Target, a flavodoxin from Clostridiaceae: MKKISIIYSSQSGNVEVLANEIYEGAKEAGADVTIKLVHEASKEDVLSADALAFGSPSKNNNNIDQEDLAPFLKQFELTLNENKPVVLFGSYGWDNGEFMEKFKDLMNDYSFKVIGDIAVNEAPSKEELKKSRELGKLLAK

Starting binder, a 114-residue nanobody (VHH): QVQLVESGGGLVQAEGSLRLSCLVSGDFKSKVSMGWYRQAPGKQREFVARIGISGGLAYADSVRGRFTISKDNSKKTLYLQMGSLQPEDTAVYYCRLSNSNVYWGQGTQVTVSS

The predicted pose of the binder on its target:
Amino acid sequence: MKKISIIYSSQSGNVEVLANEIYEGAKEAGADVTIKLVHEASKEDVLSADALAFGSPSKNNNNIDQEDLAPFLKQFELTLNENKPVVLFGSYGWDNGEFMEKFKDLMNDYSFKVIGDIAVNEAPSKEELKKSRELGKLLAK
Amino acid sequence: QVQLVESGGGLVQAEGSLRLSCLVSGDFKSKVSMGWYRQAPGKQREFVARIGISGGLAYADSVRGRFTISKDNSKKTLYLQMGSLQPEDTAVYYCRLSNSNVYWGQGTQVTVSS
């Protein structure tokens, strides 16, 4: 059974909605899935997982969450992580979703294999919820 | 199609220096992360140094202050200047380039004698 860890930062709940859809998609595909806010997650949640999903809202300067998520991810900057497929998700307000390109660049620098992503403007649409569920299924494959 | 060819390895005495080169052939349009990894006999491949997609530099603690990563875009070459070499630096050194795809070189042997 494939182990999947979904780890995210959320403020207004928009990222949490995406996380729940990814969770449901991965569960439907038969994976062993956990979902945690980043401050509840540990290094072992990443190391023990076969595949991962990381989520963040866009924050100051069109970056991911710098208070909890970025420091959490920095723990893996000096290891080789190419055996772990990753899906990235998040929400943004008035910016262009630029944070997601920075997020992908960061994960690539940390040697994670990003296999999909979704960035939504504020609350996800019906189509974006559907895409999020498909990303969950993709992780479980 | 991207290919990576390392050179510059060899046998060197402790406290010596080597410069590794990684020639990148082929075309890529996107920004790339470039780095060096190494693998000693019986050990897992480990991170050495990286120039990130945004140009930021990272070094493993074991090499910080002794190794310098750099690149020359006009020559399509990534470098690793290695100084104050110790026997523990003995390994096969691999060049890695990544974007949406990951490319590895075949490696170059560095042997540091005491």
């Amino acid at each position: 059974m494939k182990k999947i860890s979904i780890i995210y930062s959320s403020q207004s709940g928009n990222v949490e909605v995406l996380a729940n859809e990814i969770y449901e998609g991965a569960k439907e595909a038969g994976a062993d899935v956990t979902i945690k806010l980043v401050h509840e997650a540990s290094k072992e949640d990443v190391l023990s997982a076969d595949a991962l999903a990381f989520g963040s809202p866009s924050k100051n300067n069109n970056n991911i969450d710098q208070e909890d998520l970025a420091p959490f991810l920095k723990q893996f900057e000096l290891t080789l992580n190419e055996n772990k497929p990753v899906v990235l998700f998040g929400s943004y307000g008035w910016d262009n979703g630029e944070f997601m390109e920075k997020f992908k660049d960061l994960m690539n620098d940390y040697s994670f294999k990003v296999i999909g992503d979704i960035a939504v403007n504020e609350a996800p649409s019906k189509e974006e919820l559907k895409k999020s569920r498909e990303l969950g299924k993709l992780l479980a494959k | 199609q991207v290919q990576l060819v390392e050179s510059g390895g060899g046998l060197v005495q402790a406290e010596g220096s080597l410069r590794l080169s990684c020639l990148v052939s082929g075309d890529f349009k996107s920004k790339v992360s470039m780095g060096w990894y190494r693998q000693a006999p019986g050990k897992q491949r480990e991170f050495v140094a990286r120039i990130g997609i945004s140009g930021g530099l990272a070094y493993a603690d074991s090499v910080r202050g002794r190794f310098t990563i750099s690149k020359d875009n006009s020559k399509k070459t990534l470098y690793l200047q290695m100084g104050s070499l110790q026997p523990e630096d003995t390994a096969v050194y691999y060049c890695r380039l990544s974007n949406s795809n990951v490319y590895w070189g075949q490696g170059t042997q560095v042997t540091v004698s005491s």

The site combines helical residues of the target (Lys74, Asp105, Asn108, Asp109 and Tyr110) with loop residues (Glu77, Leu78, Leu80, Glu82 and Ser111 through Val114). Numbering runs sequentially along each chain and follows no antibody scheme. All structures and binding effects described here are computed, and none has been measured.

The nanobody starts with Lys31 and Ser33 of CDR1 and Arg50 and Ile53 of CDR2 gathered around target Asp105 and Asp109. From CDR3, Arg96 reaches target Glu82 and Ser98 meets target Asn108. In the framework, Phe47 rests on target Leu78, and Tyr37 and Trp104 on target Leu80. Each step modifies the best design so far, which we call the parent.

## Step 1: Gly52Ser/Ser98Ala/Asn99Phe

In the parent, Gly52 of CDR2 grazes target Asp109, and Asn99 of CDR3 grazes target Asn108. Binder Ser98 hydrogen-bonds to that asparagine through both backbone and side chain.

The variant's interaction is predicted to lose strength against the parent, which we keep. No reliable bound arrangement emerges. Removing the serine hydroxyl may contribute, but so may the added bulk at the other two positions.

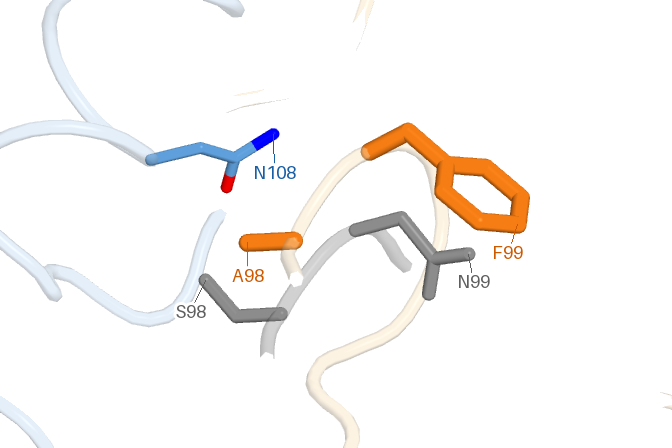
Ser98Ala and Asn99Phe beside target Asn108, with old side chains in gray, new ones in orange and the target in blue. These views use one predicted model apiece and draw its polar contacts as dashes; some don't hold up in repeat predictions, and the text doesn't count them.

## Step 2: Lys31Tyr/Arg50Tyr/Ser98Gln

Binder Lys31 forms a salt bridge with target Asp105. Binder Arg50 hydrogen-bonds to the backbone of target Glu77 and Asp109 and lies against the latter, while Ser98 holds target Asn108.

With these substitutions introduced, predicted affinity falls, and the parent stays. The variant cannot be placed with confidence. Taking two positive charges away from an acidic patch is a plausible cause, though neither is tested alone.

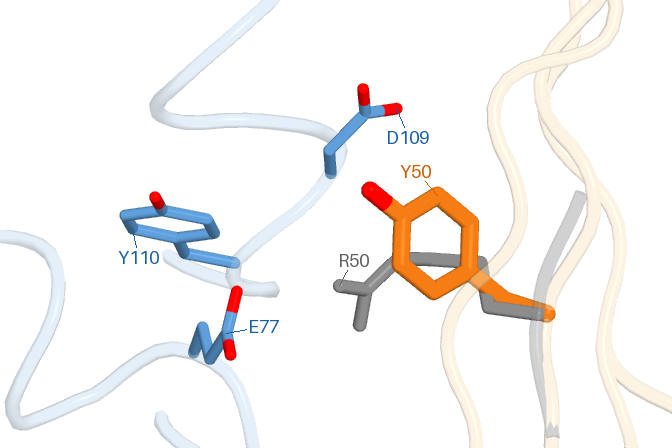
Arg50Tyr overlaid on the parent's pose, with target Glu77, Asp109 and Tyr110.

## Step 3: Arg96Tyr/Ser98Gln/Val102Asn

All three positions are in CDR3. Arg96 pairs with target Glu82, Val102 only brushes that glutamate, and Ser98 bonds to target Asn108.

The target is predicted to find this variant a looser partner, so it is dropped. Its contacts are uncertain, but tyrosine cannot form the arginine's salt bridge, and glutamine may be too long to reproduce the serine's hydrogen bond.

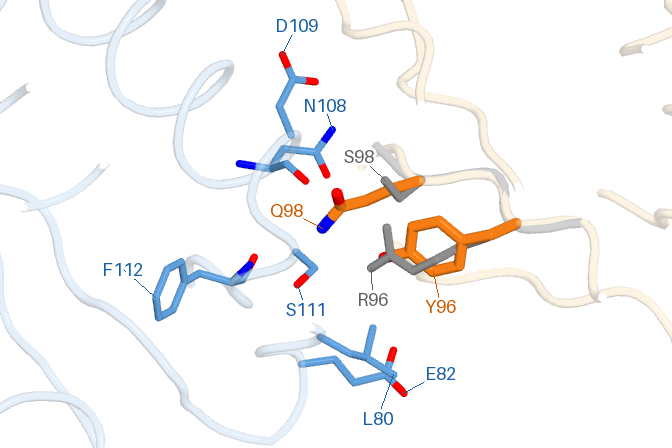
Ser98Gln and Arg96Tyr laid onto the parent's pose, near target Leu80, Glu82, Asn108 and Ser111.

## Step 4: Ser98Gly

Here binder Ser98, with its backbone and side-chain hydrogen bonds to target Asn108, changes alone.

Ser98Gly is expected to weaken binding, and the parent stands. The model settles on no dependable complex. Glycine removes the hydroxyl and also frees the backbone, so the likely cost is a lost hydrogen bond together with a floppier CDR3.

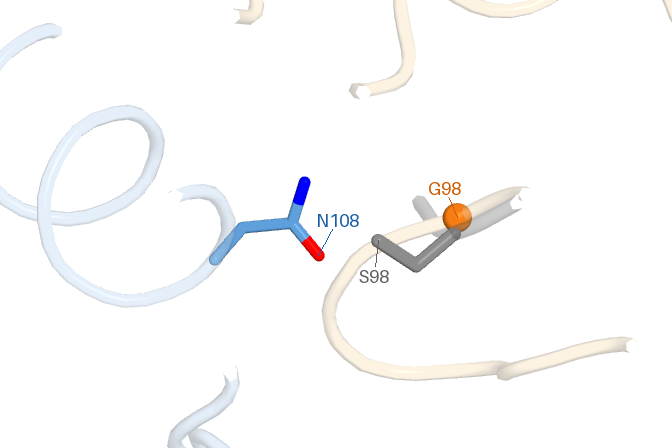
Ser98Gly superimposed on the parent's pose beside target Asn108.

## Step 5: Val32Tyr/Gly56Lys/Ser98Ala

Neither Val32 in CDR1 nor Gly56 in CDR2 has a lasting contact with the target. Binder Ser98 is hydrogen-bonded to target Asn108.

In the prediction, these substitutions render the binder far more potent at binding, and the variant becomes the parent. The contacts do not explain the gain. Tyr32 and Ala98 touch nothing steadily, Lys56 sits near the like charge of target Lys74, and binder Ile53 loses its packing against target Asn108. Perhaps the larger side chains steady their loops, but this step cannot assign credit.

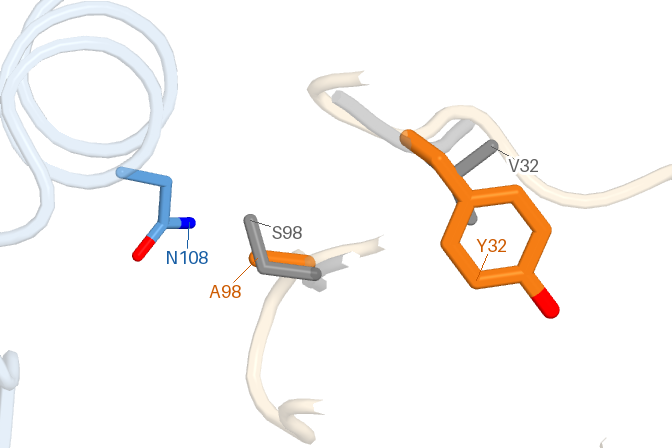
Ser98Ala and Val32Tyr, shown with target Asn108.

## Step 6: Phe28Tyr

Phe28 lies in CDR1 and makes no consistent contact with the target.

Once Phe28Tyr is made, the modelled interaction is preserved at about the parent's level, and we keep phenylalanine. The tyrosine does not engage the target either, so its extra hydroxyl presumably has little to act on.

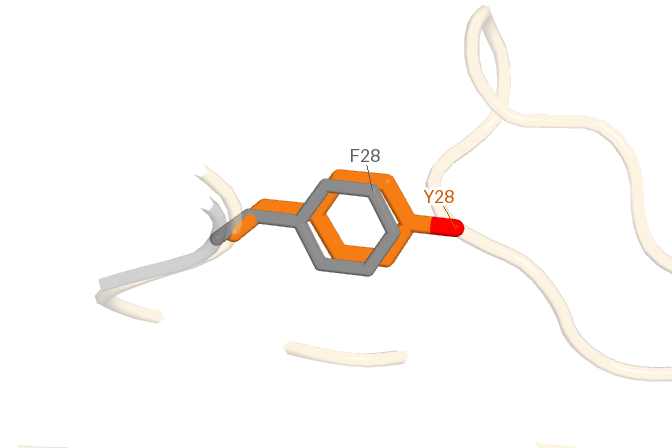
Phe28Tyr, with no target residue near enough to draw.

## Step 7: Ser33Tyr/Arg50Tyr/Arg96Asn

Binder Ser33 and Arg50 both hydrogen-bond to target Asp109 and press against it, and the arginine also reaches the backbone of target Glu77. Binder Arg96 pairs with target Glu82 and, in this parent, leans on target Ser111.

The computed interaction loses a great deal of strength, and the parent is retained. There is no trustworthy pose to inspect. Two tyrosines may crowd target Asp109, while the short, neutral asparagine cannot replace the salt bridge.

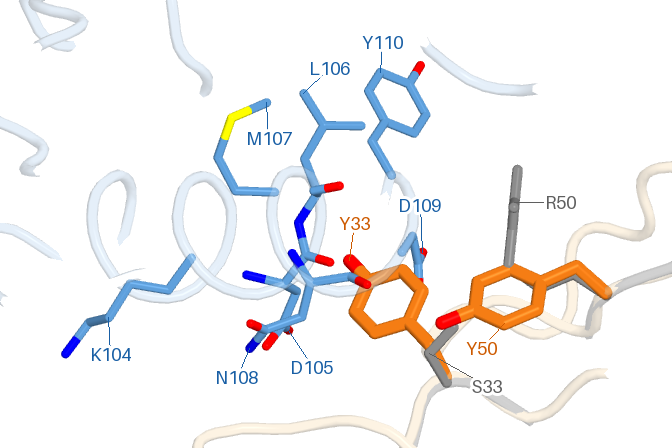
Arg50Tyr and Ser33Tyr overlaid on the parent's pose, along target Lys104 through Tyr110.

## Step 8: Gly52Lys/Ile53Asn/Asn99His

Binder Ile53 lies against target Asp105 and Asp109, and its backbone hydrogen-bonds to the latter. Binder Gly52 and Asn99 make only glancing contact with target Asp109 and Asn108, respectively.

With these changes, predicted affinity falls sharply, and none is kept. The binding geometry is unresolved. Asparagine may pack less well against the helix than isoleucine, or lysine may not fit where glycine was.

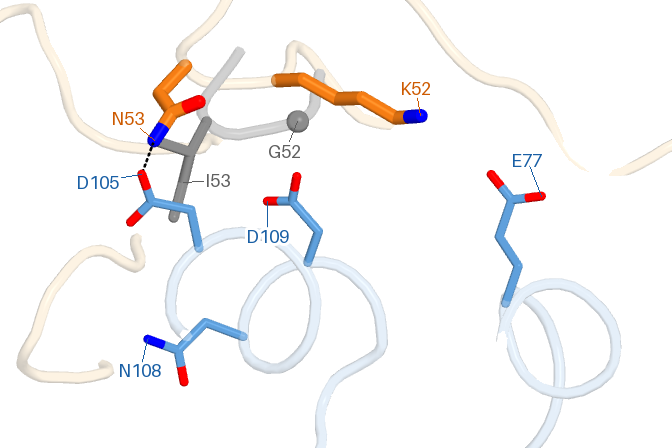
Ile53Asn and Gly52Lys with target Glu77, Asp105, Asn108 and Asp109.

## Step 9: Arg96Tyr

This substitution isolates binder Arg96, which forms the salt bridge to target Glu82 and contacts target Ser111.

The modelled target finds the variant a far looser partner, so arginine stays. No convincing complex forms in the model. Tyrosine offers bulk and a hydroxyl but no positive charge, which suggests that the glutamate needs its counter-ion, although the rigid ring may also fit poorly.

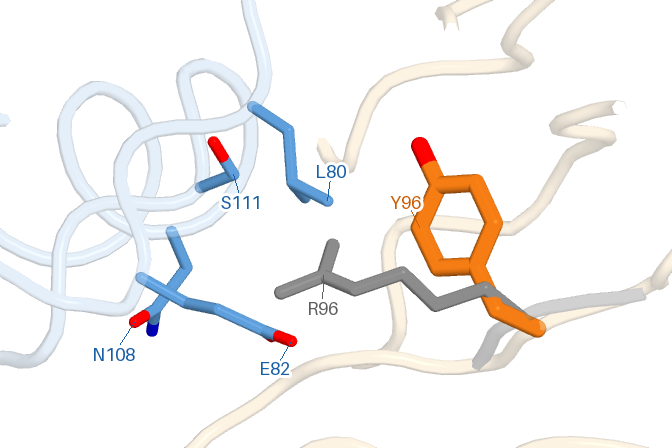
Arg96Tyr laid onto the parent's pose, with target Leu80, Glu82, Asn108 and Ser111.

## Step 10: Ala98Ser

Binder Ala98 has no steady partner on the target. This substitution returns it to the starting serine while retaining Tyr32 and Lys56.

Ala98Ser is expected to improve binding, and this design becomes the parent. The backbone and side-chain hydrogen bonds to target Asn108 return, as does the packing of binder Ile53 on that residue. The hydroxyl probably helps seat CDR3 against the helix. The gain in step 5 therefore seems to come from Val32Tyr, Gly56Lys or both, despite the alanine.

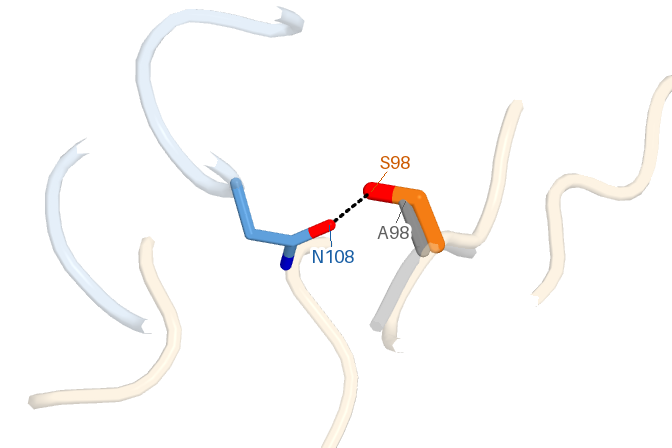
Ala98Ser next to target Asn108.

## Step 11: Ala58Phe

Ala58 of CDR2 lightly touches target Glu77 and Leu78.

Ala58Phe is predicted to render the binder much less potent at binding, and the parent is unchanged. The variant has no well-defined placement. A phenyl ring could in principle pack with the target's leucine, but the result suggests that there is too little room for it.

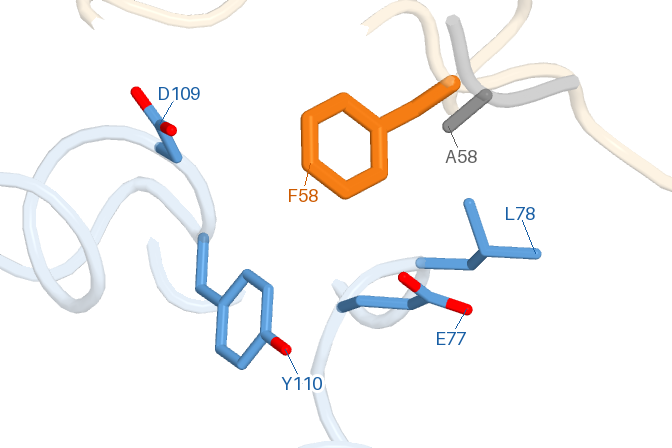
Ala58Phe with target Glu77, Leu78, Asp109 and Tyr110.

## Step 12: Ser100Asn/Asn101Asp/Val102Ala

Of these consecutive CDR3 residues, Ser100 and Asn101 make no persistent target contact, and Val102 skims target Glu82.

Once the substitutions are made, the predicted interaction is strengthened, and all three are carried forward. Asn100 bonds through its backbone to target Asn108, hydrogen-bonds to the backbone of target Val114 and packs against that valine. Asp101 forms a salt bridge with target Lys113, while Ala102 remains marginal.

Elsewhere, binder Lys31 regains the salt bridge to target Asp105 seen at the start, and target Leu80 gains packing from binder Arg96 while losing it from binder Arg45. Extending the interface onto the target's Lys113 and Val114 is the likely benefit, though the substitutions' shares cannot be separated.

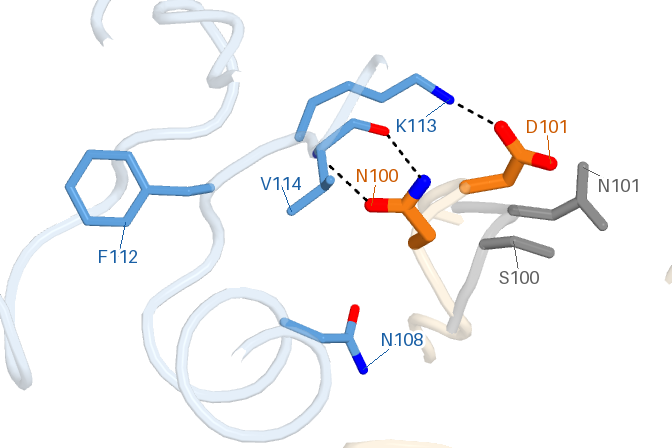
Ser100Asn and Asn101Asp with target Asn108, Phe112, Lys113 and Val114.

## Step 13: Arg96Phe/Ser98Asp/Asn99Arg

Binder Arg96 now rests on target Leu80 and Ser111 as well as pairing with Glu82. Binder Ser98 bonds to target Asn108, which neighbouring binder Asn99 scarcely reaches.

This variant's interaction is computed to be far weaker than the parent's, and it is set aside. With no credible pose, we can only infer a cause: phenylalanine forfeits the salt bridge, and aspartate brings negative charge toward an already acidic helix.

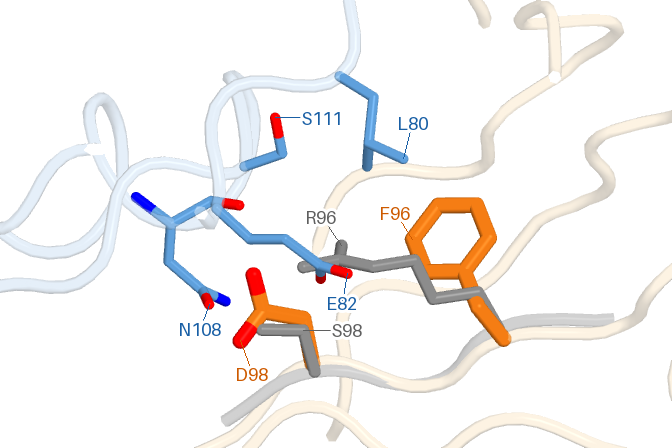
Ser98Asp and Arg96Phe superimposed on the parent's pose, with target Leu80, Glu82, Asn108 and Ser111.

## Step 14: Ser33Phe/Tyr59Phe/Asp101Asn

Binder Ser33 sits against target Asp109 and hydrogen-bonds to it. Tyr59 of CDR2 just reaches target Leu78, and binder Asp101 pairs with target Lys113.

With the three introduced, modelled affinity drops steeply, so the parent remains. The new contacts cannot be read reliably. The loss could reflect a bulky ring replacing the hydroxyl at target Asp109, the missing charge opposite target Lys113, or both.

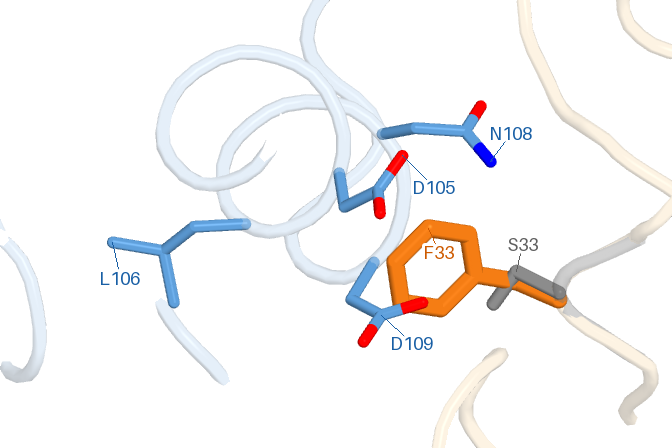
Ser33Phe overlaid on the parent's pose, with target Asp105, Leu106, Asn108 and Asp109.

## Step 15: Arg96Lys/Ser98Phe/Ala102Val

In CDR3, Arg96 engages target Leu80, Glu82 and Ser111, Ser98 holds target Asn108, and Ala102 grazes target Glu82.

The target is expected to find this binder a much looser partner, and we keep the parent. The binder's position is uncertain. Phenylalanine may be too large for the serine's place, and lysine keeps the charge but lacks arginine's reach and flat guanidinium group. Whether lysine alone would serve remains open.

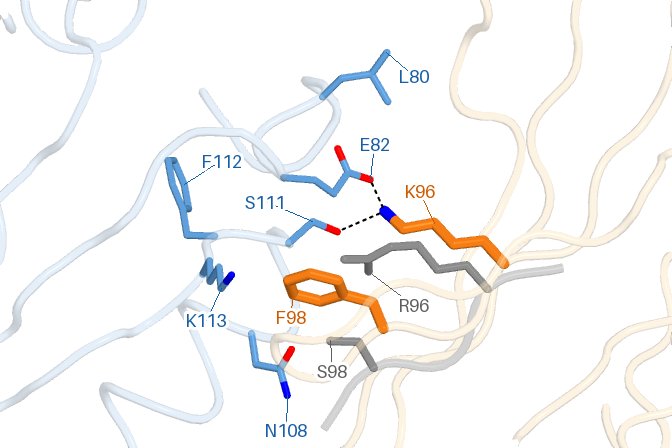
Ser98Phe and Arg96Lys near target Leu80, Glu82, Asn108 and Ser111.

## Step 16: Asn100Leu

Binder Asn100 packs against target Val114, hydrogen-bonds to its backbone, and uses its own backbone to bond to target Asn108.

Asn100Leu is expected to weaken binding greatly, and asparagine is retained. The model gives no secure placement. Leucine is similar in size, but its side chain cannot hydrogen-bond and may cover a backbone group of the target without satisfying it. That would also fit the small, polar serine being tolerated here earlier.

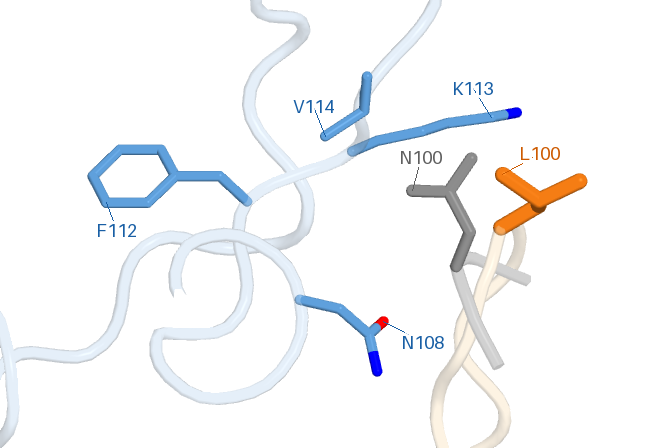
Asn100Leu with target Asn108, Phe112, Lys113 and Val114.

## Step 17: Ser33Ile/Tyr59Thr/Ser98Gly

Binder Ser33 and Ser98 hydrogen-bond to adjacent target residues, Asp109 and Asn108, while binder Tyr59 brushes target Leu78.

Together the substitutions are predicted to leave the binder far less able to bind, and they are discarded. No dependable arrangement is found. Both hydroxyls facing the helix are gone, and Ser98Gly was unfavorable alone in the starting design, but the other two changes may add to the damage.

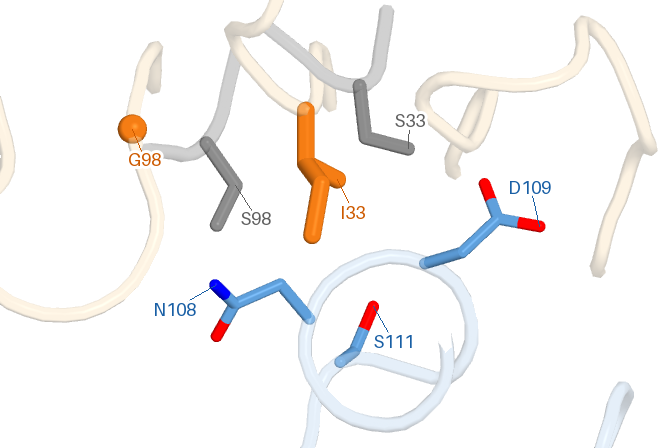
Ser33Ile and Ser98Gly with target Asn108, Asp109 and Ser111.

## Step 18: Tyr32Pro

Binder Tyr32 has no stable target contact, but it sits in CDR1 between Lys31 and Ser33, which both do.

Once Tyr32Pro is made, the modelled interaction is undermined, and tyrosine stays. Proline makes no steady contact either, and binder Lys31 loses its salt bridge to target Asp105. Proline's constrained backbone probably reshapes the loop enough to displace its neighbour.

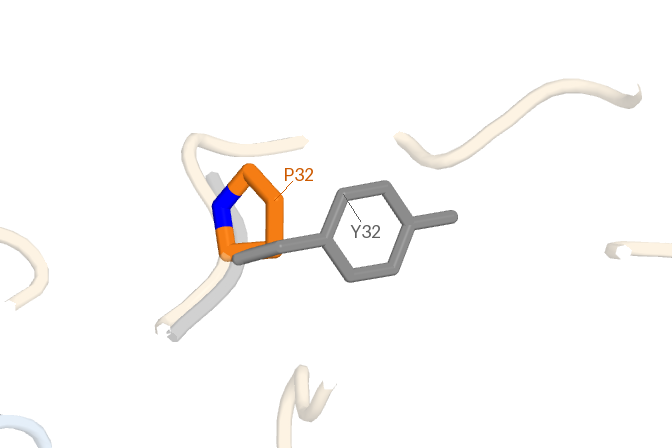
Tyr32Pro, with no target residue close enough to show.

## The resulting design

The best design is the one from step 12, carrying Val32Tyr/Gly56Lys/Ser100Asn/Asn101Asp/Val102Ala. It is predicted to bind far better than the starting nanobody, and its interface is modelled with confidence.

Final sequence: QVQLVESGGGLVQAEGSLRLSCLVSGDFKSKYSMGWYRQAPGKQREFVARIGISGKLAYADSVRGRFTISKDNSKKTLYLQMGSLQPEDTAVYYCRLSNNDAYWGQGTQVTVSS

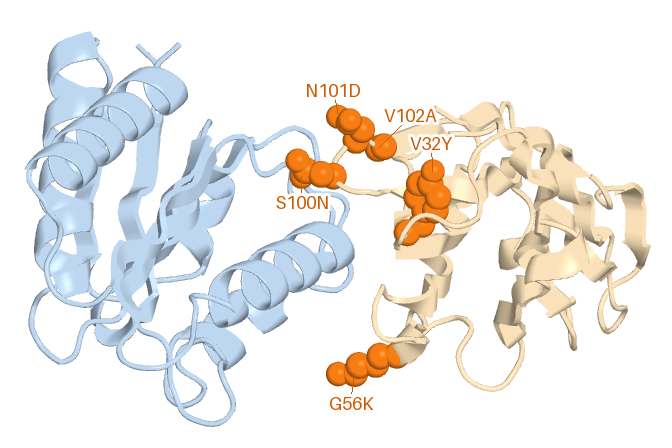
The whole final complex, with the target in pale blue, the binder in pale orange and side chains that differ from the start as orange spheres.

## What this target wants from a binder

The predictions favor matched charges across the site: binder Lys31 opposite target Asp105, Arg96 opposite target Glu82, and Asp101 opposite target Lys113. They also favor compact polar side chains, with binder Ser33 at target Asp109, Ser98 at target Asn108, and Asn100 at the backbone of target Val114. Single substitutions support binder Arg96, Ser98 and Asn100. The case for the others, and for binder Arg50 and Ile53 against the helix, rests on contacts and combined changes.

The framework aromatics Tyr37, Phe47 and Trp104 cover the target's Leu78 and Leu80, though they are never varied. Binder Tyr32 and Lys56 are favored as a pair, for reasons the contacts do not reveal.

In the binder, the predictions argue against trading Arg96 for a neutral ring, and against phenylalanine at 58, leucine at 100, glycine at 98 and proline at 32. Larger side chains at 33 and 98 also fare poorly, although they appear only alongside other substitutions. Overall, the favored binder keeps its close polar fit to the target's Asn108 and Asp109 and uses previously idle CDR3 positions to reach the adjoining loop.